Mutations in a minibinder against a putative pterin-4-alpha-carbinolamine dehydratase

The binder covered an exposed β-strand of the target, a putative pterin-4-alpha-carbinolamine dehydratase, along with the loops at either end and the neighbouring helix. All structures and binding effects were computed, and no binder was made or tested.

Target sequence: MSEQLTAEAINAALADLPDWKYLEGLVTVYKTSTAADALALIAAIGRIAEEQNHHPDLEWRYNRVFLRYVSHDAGGQVTQRDLAAAKAVSETTAGKGATAQPERYPAS

Starting binder, 73 residues: EEIDVRLKMDDNRVYLKFYIPGKKFRFPRKYLELPNAEPGFDPDDPNFFFFEFKGSFSGVVEILRDILEEFNR

Structure prediction before any mutation:
């Protein structure tokens, strides 16, 4: 049973998740100082994904990591699992020198 | 000269694409020989080397680390 969220509920939850925006999913871009730092961030995100059994769409371009959380078993909609994942990622990246730039996530 | 890796994953599978700009970048041979890996080229984008890996995300991170080291040689 999937628990999809309305756009209004998503936007309300995003008030507490400034790293993220709603764009056909919960999306952001983390910028690091180097490609190696981006890889370390990817490793941390992967540990969260494995713990939660919920994985993002991820792109790595030099010192930028692009992330998109959707629930494919909910028809590509955003669910509470996506919000929990986004929150965990924000918490693990805090104070590690990565800058969240959700406005830079490309619209399709 | 920027590394450009795109991945999509589910529980058991990761799809990796690497931009190959006609340079002498060499994908680490040990990963081409794994029984759970399938290398290839994207038929719709010949500038990208395609690599499908069936394994954990931690296994993917090890692959990506080796790729970054090779890219920076």
């Amino acid at each position: 049973m999937s628990e999809q969220l309305t756009a209004e509920a998503i936007n309300a939850a995003l008030a507490d998740l400034p790293d993220w925006k709603y764009l056909e999913g919960l999306v952001t871009v983390y910028k690091t100082s180097t490609a190696a730092d981006a890889l370390a961030l990817i490793a941390a995100i992967g540990r969260i994904a494995e713990e939660q059994n919920h994985h993002p769409d991820l792109e790595w371009r030099y010192n930028r990591v692009f992330l998109r959380y959707v629930s494919h078993d909910a028809g590509g909609q955003v669910t509470q699992r996506d919000l929990a994942a986004a929150k965990a990622v924000s918490e693990t990246t805090a104070g590690k020198g990565a800058t969240a730039q959700p406005e830079r996530y490309p619209a399709s | 000269e920027e590394i450009d890796v795109r991945l999509k994953m589910d529980d058991n599978r990761v799809y990796l694409k690497f931009y190959i700009p006609g340079k002498k970048f060499r994908f680490p041979r040990k990963y081409l020989e794994l029984p759970n890996a399938e290398p290839g080229f994207d038929p719709d984008d010949p500038n990208f080397f395609f690599f499908e890996f069936k394994g954990s995300f931690s296994g993917v991170v090890e692959i990506l680390r080796d790729i970054l080291e090779e890219f920076n040689r």

The binder's first strand paired with target L58 and W60 through backbone hydrogen bonds, while its second helix lay along the target helix from A35 to E50. Below, mutated positions belong to the binder, and target residues are marked as such. Each step was made from, and compared with, the best design so far; its mutations were carried forward only where stated.

Step 1. I3F+V14W+F57W changed a loop residue touching target W60 and Y62, a strand residue without steady contact, and a helix residue lying on target I42, G46 and E50. Predicted affinity was much higher, and all three were kept. F3 also reached target A35, W14 met target H55, and W57 added packing and a backbone-directed hydrogen bond at target A43. The larger rings probably covered more surface, with small target A43 and G46 leaving room for an indole.

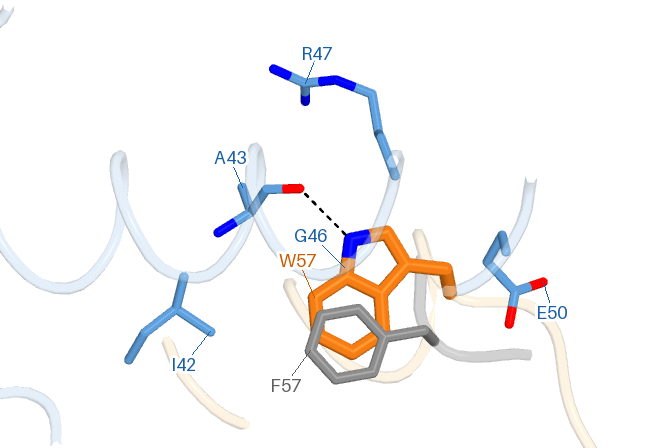
F57W beside target I42, A43, G46, R47 and E50, with the old side chain gray, the new one orange and target residues blue. Each close-up shows one of several predicted models, with close polar atoms joined by dashes; the text goes by what most predictions agree on, which may be fewer bonds.

Step 2. In E2S+M9F+G59M, E2 had touched target Y62 and formed a salt bridge with target R64, M9 had rested on target H55, and G59 had no steady contact. Predicted binding was improved, and these mutations were carried forward. S2 only grazed target Y62, F9 stayed on target H55, and M59 remained off the interface. A ring may suit the histidine, and replacing glycine may steady the binder's helix, but neither effect was isolated.

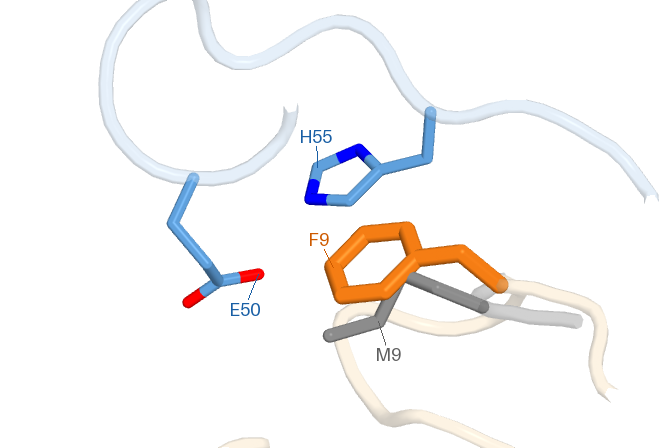
M9F near target E50 and H55.

Step 3. F3I+L7K+W57I replaced the ring on target W60 and Y62, the strand residue paired with target L58, and the indole on the target helix. The variant scored far below the best design so far. I3 lost target Y62, I57 lost target I42 and A43, and K7 touched target H55 instead of pairing with the strand. Reduced packing and disrupted pairing probably both contributed.

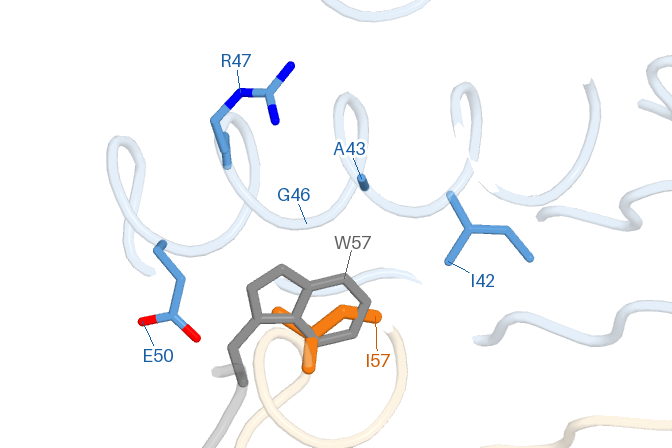
W57I against target I42, A43, G46 and E50.

Step 4. V5K+L64F+F71E altered V5 and L64, both against target W60, and F71, against target Y62. Predicted affinity was much lower. K5 kept its backbone hydrogen bond and F64 added target I42, but E71 made no steady contact. Possible costs were a charge beside the nonpolar tryptophan, crowding by F64 and the lost aromatic contact.

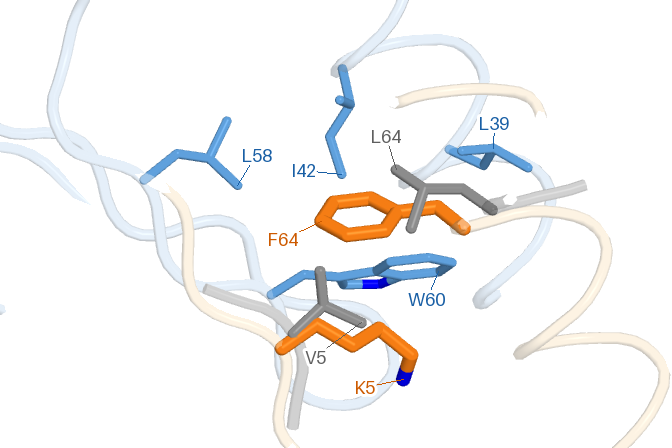
L64F+V5K with target L39, I42, L58 and W60.

Step 5. F3L+L7H+F9W changed the residues resting on target W60 and Y62, L58, and H55, respectively. Predicted binding was sharply reduced. L3 retained only target W60, H7 gave up the strand pairing for target H55, and W9 moved to target H72. As in step 3, a polar residue at position 7 accompanied lost pairing, suggesting that this site needs a nonpolar side chain.

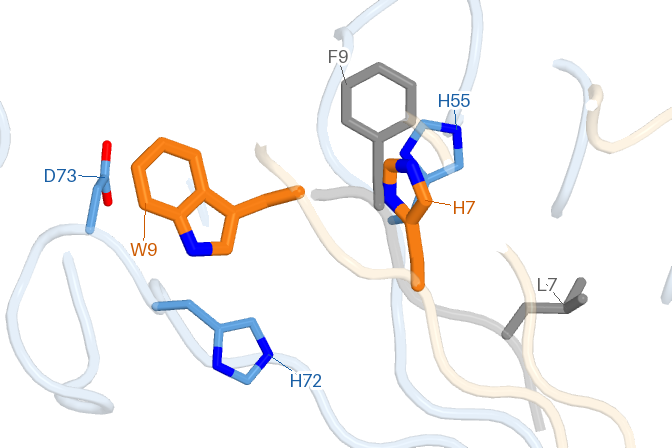
L7H+F9W near target H55, H72 and D73, with the old binder laid onto the new pose.

Step 6. D4I+R6Y+L7V lay along the first strand. D4 had formed a salt bridge with target R61 but sat near the like-charged target E59; R6 had the reverse arrangement, and L7 paired with target L58. This variant scored above the best design so far and replaced it. I4 packed against target R61, Y6 against target E59, and V7 preserved the pairing. Removing the charges may have relieved repulsion that offset the salt bridges, and all three new residues favor β-strands.

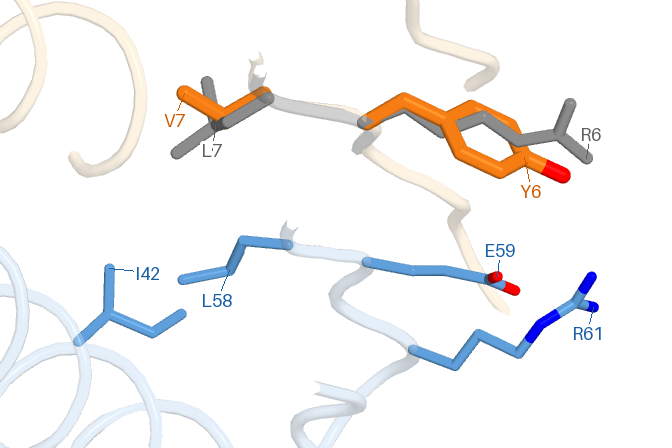
L7V+R6Y with target I42, L58, E59 and R61.

Step 7. I4E+V5Y+W57H replaced the residues on target R61, target W60 and the target helix. Predicted affinity fell steeply. The pose shifted: E4 formed a salt bridge with target R61, but Y5 lost the backbone hydrogen bond to target W60, and H57 no longer reached target A43 or R47. The salt bridge apparently could not compensate for poorer pairing and a smaller ring.

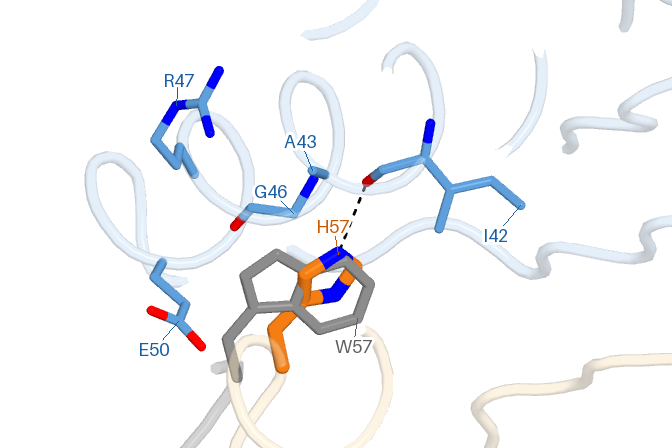
W57H beside target I42, A43, G46, R47 and E50.

Step 8. K8Y+D10K+I67V involved K8, which only brushed target D57, and two residues without steady target contacts. Predicted binding was reduced. The new side chains were no more engaged, while binder S2 lost a hydrogen bond to target Y62 and F3 lost target A35. The contacts at the mutated sites did not explain the decline.

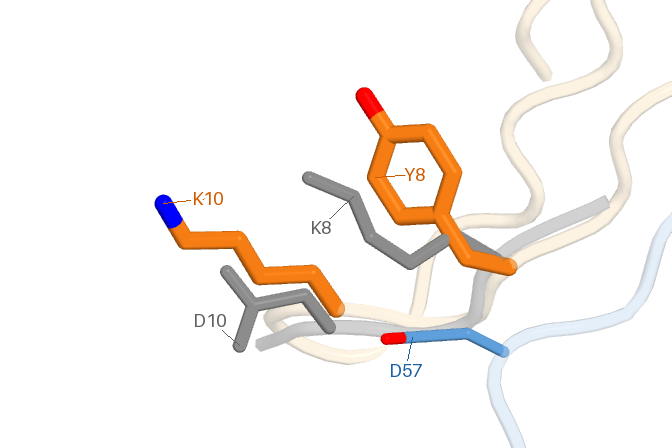
K8Y+D10K near target D57.

Step 9. In F3M+I4V+Y6H, F3 had spanned target A35, W60 and Y62, while I4 and Y6 had covered target R61 and E59. The design scored far below the best so far. V4 touched both charged residues and H6 stayed on target E59, but M3 held only target W60. A flexible chain probably filled this site less well than a phenyl ring, although Y6H may also have mattered.

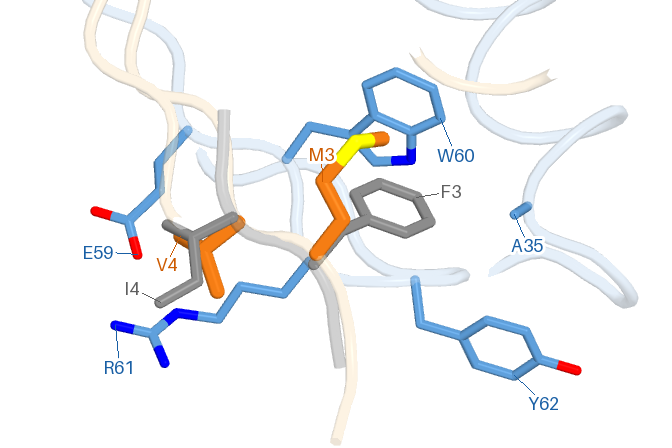
F3M+I4V with target A35, E59, W60, R61 and Y62.

Step 10. F3W+I4L+V61A changed the same phenyl ring, the isoleucine on target R61, and a helix valine touching target A43. Predicted affinity was far lower. W3 and L4 kept their predecessors' partners, but A61 lost its contact and binder F71 left target Y62. Shortening position 61 may have left a gap between the helices, and the indole may have fitted poorly despite its contacts.

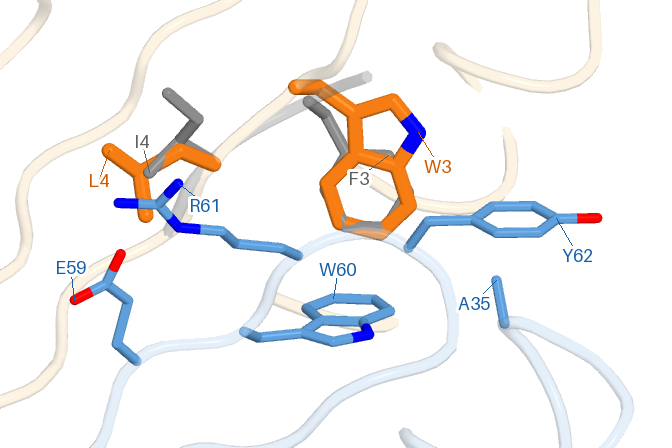
F3W+I4L with target A35, E59, W60, R61 and Y62.

Step 11. L16V+G22P+F51I affected two strand residues and a loop glycine, none in steady contact with the target. Predicted binding was reduced. The replacements also stayed clear of the target, so any explanation is indirect; smaller side chains or a stiffer loop may have disturbed the binder's fold.

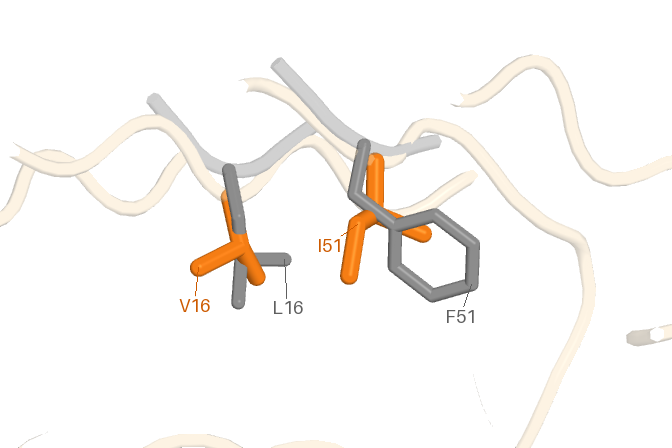
L16V+F51I, with no target residue close enough to be drawn.

Step 12. F3Y+W14H+W57K exchanged the rings at target W60 and Y62, at target H55, and on the target helix. Predicted affinity was much lower. Y3 made only glancing contacts, H14 made no steady one, and K57 turned toward target E50 and H55, hydrogen-bonding to the latter. Polar replacements seemed to leave the nonpolar surface uncovered.

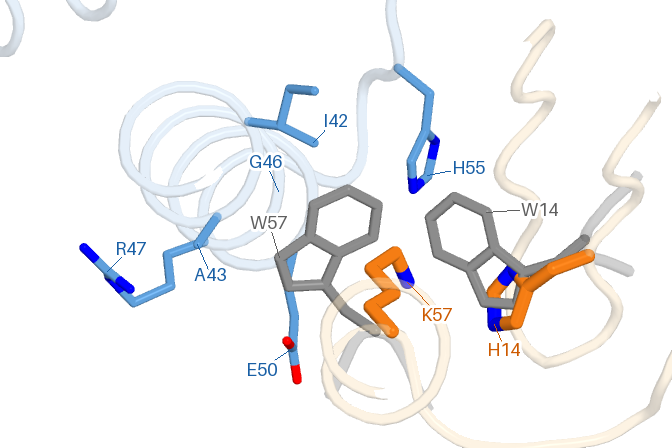
W57K+W14H near target I42, A43, G46, E50 and H55.

Step 13. V7F+F9Y+F71L changed the residues on target L58, H55 and Y62, respectively. The variant scored below the best design so far. F7 kept the strand pairing and added target I42, Y9 stayed on target H55, and L71 lost its contact. The missing ring at position 71 or excess bulk at position 7 could account for the result.

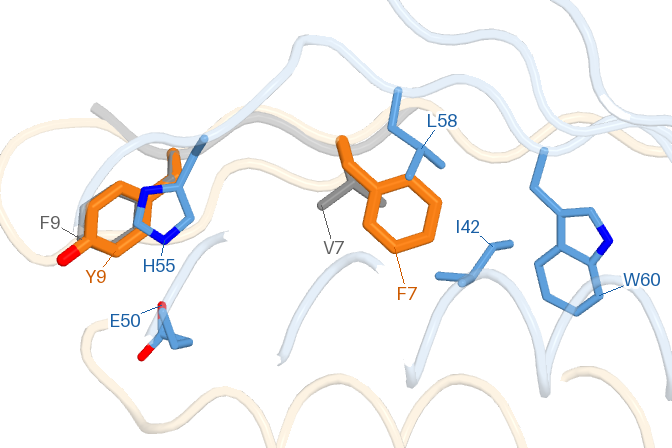
V7F+F9Y with target I42, H55, L58 and W60.

Step 14. F3W+I4V+F71V altered F3 and F71, which both touched target Y62, and I4, on target R61. Predicted affinity was lower. W3 retained the packing and made a backbone hydrogen bond with target Y62, V4 added target E59, and V71 lost contact. Both tryptophan variants thus lacked packing from position 71, so the larger ring was not necessarily the cause.

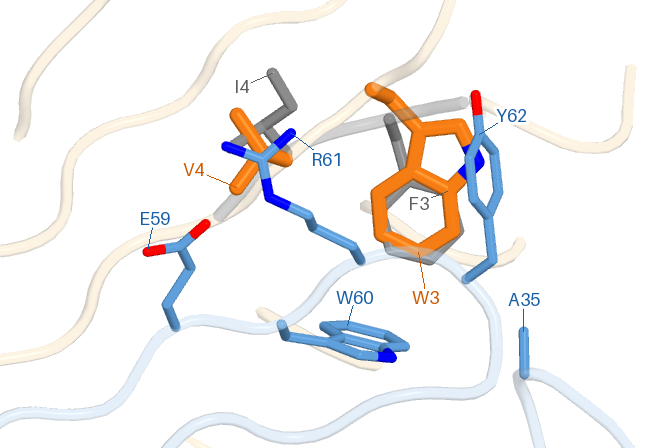
F3W+I4V with target A35, E59, W60, R61 and Y62.

Step 15. I4V+F9Y+F71Y replaced the side chains touching target R61, H55 and Y62. Predicted binding was essentially unchanged, and the mutations were not kept. All three contacts persisted, with V4 also reaching target E59. This apparent tolerance suggested that I4V and F9Y had contributed little to the earlier declines, and that an aromatic ring was the useful feature at position 71.

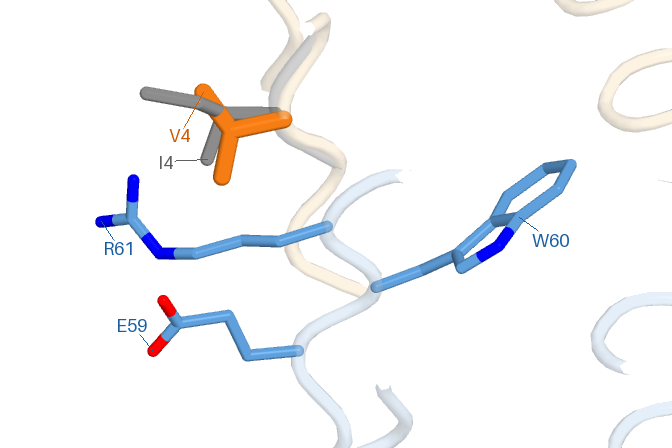
I4V beside target E59, W60 and R61.

Step 16. In V5I+R65K+L68M, V5 had paired with target W60, R65 had lain on target L39, and L68 had touched target A35, A36 and W60. The variant scored about level with the best design so far, which was retained. Each replacement kept the same partners, probably because its size and character were similar.

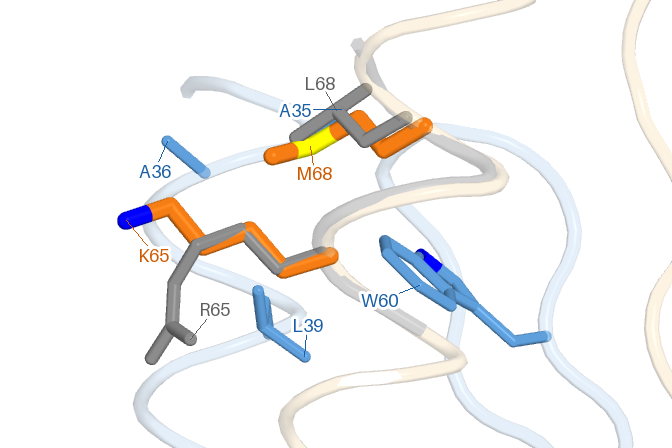
L68M+R65K with target A35, A36, L39 and W60.

Step 17. I4V+Y6M+L68I changed the residues over target R61 and E59 and the leucine reaching target A35, A36 and W60. Predicted binding was greatly reduced. V4 and M6 maintained contact, but I68 lost both alanines and binder F71 left target Y62. Unlike leucine or methionine, β-branched isoleucine may have fitted this helical site poorly; losing the ring at position 6 was another possible cost.

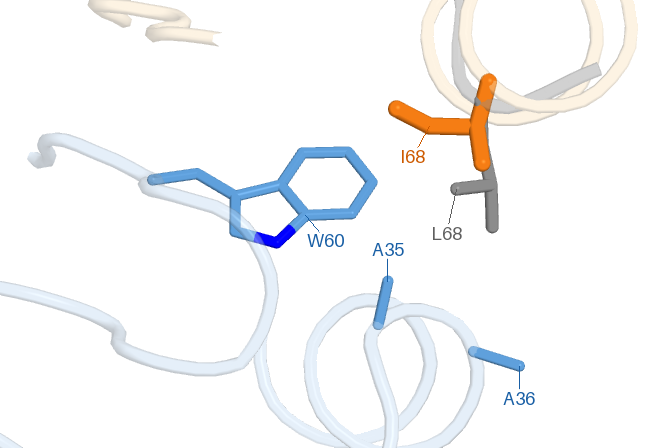
L68I near target A35, A36 and W60.

Step 18. F3V+V7N+W57A replaced the ring at target A35, W60 and Y62, the valine paired with target L58, and the indole on the target helix. Predicted affinity dropped sharply. V3 moved to target E59 and R61, N7 hydrogen-bonded to target D57, and A57 touched only target E50. Binder I4 took over the pairing with target W60 from V5, suggesting that the strand slipped once its nonpolar anchors were removed.

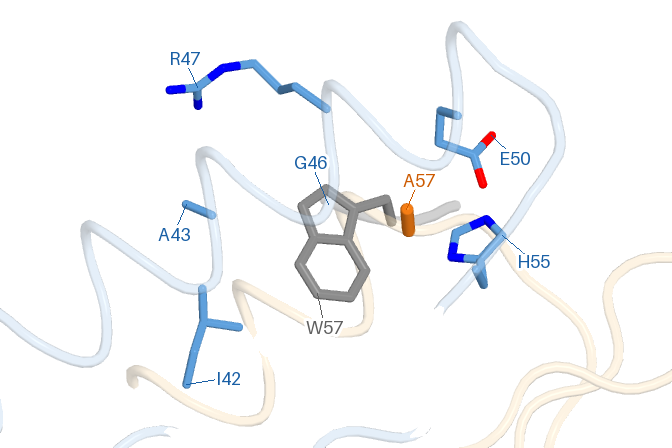
W57A beside target I42, A43, G46, R47, E50 and H55.

The best design overall came from step 6 and combined the mutations of steps 1, 2 and 6. Its predicted affinity was far higher than that of the starting binder, and its interface was modelled with confidence.

Final binder: ESFIVYVKFDDNRWYLKFYIPGKKFRFPRKYLELPNAEPGFDPDDPNFFFFEFKGSWSMVVEILRDILEEFNR

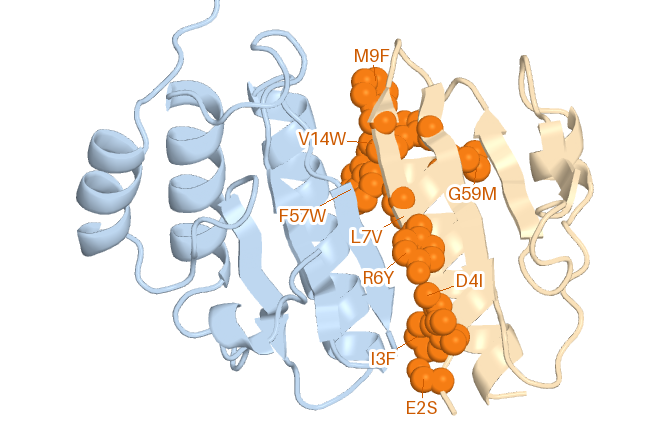
The final complex, with the target pale blue, the binder pale orange and side chains that differ from the start shown as orange spheres.

Mutations were always made in groups, so preferences at single positions remain inferences. The predictions favor a binder strand paired with target L58 and W60, with valine or isoleucine at position 5, a compact nonpolar residue at 7, and uncharged residues such as I4 and Y6 over target R61 and E59. Around that strand they favor rings: tryptophan at 57 over target I42, A43 and G46, phenylalanine at 3 against target W60 and Y62, phenylalanine or tyrosine at 9 and 71, and tryptophan at 14 beside target H55. Binder V61, L64 and leucine or methionine at 68 complete the packing on the target helix and W60. The predictions argue against polar residues at 5 or 7, smaller side chains at 3, 57 or 61, isoleucine at 68, and removal of the ring at 71.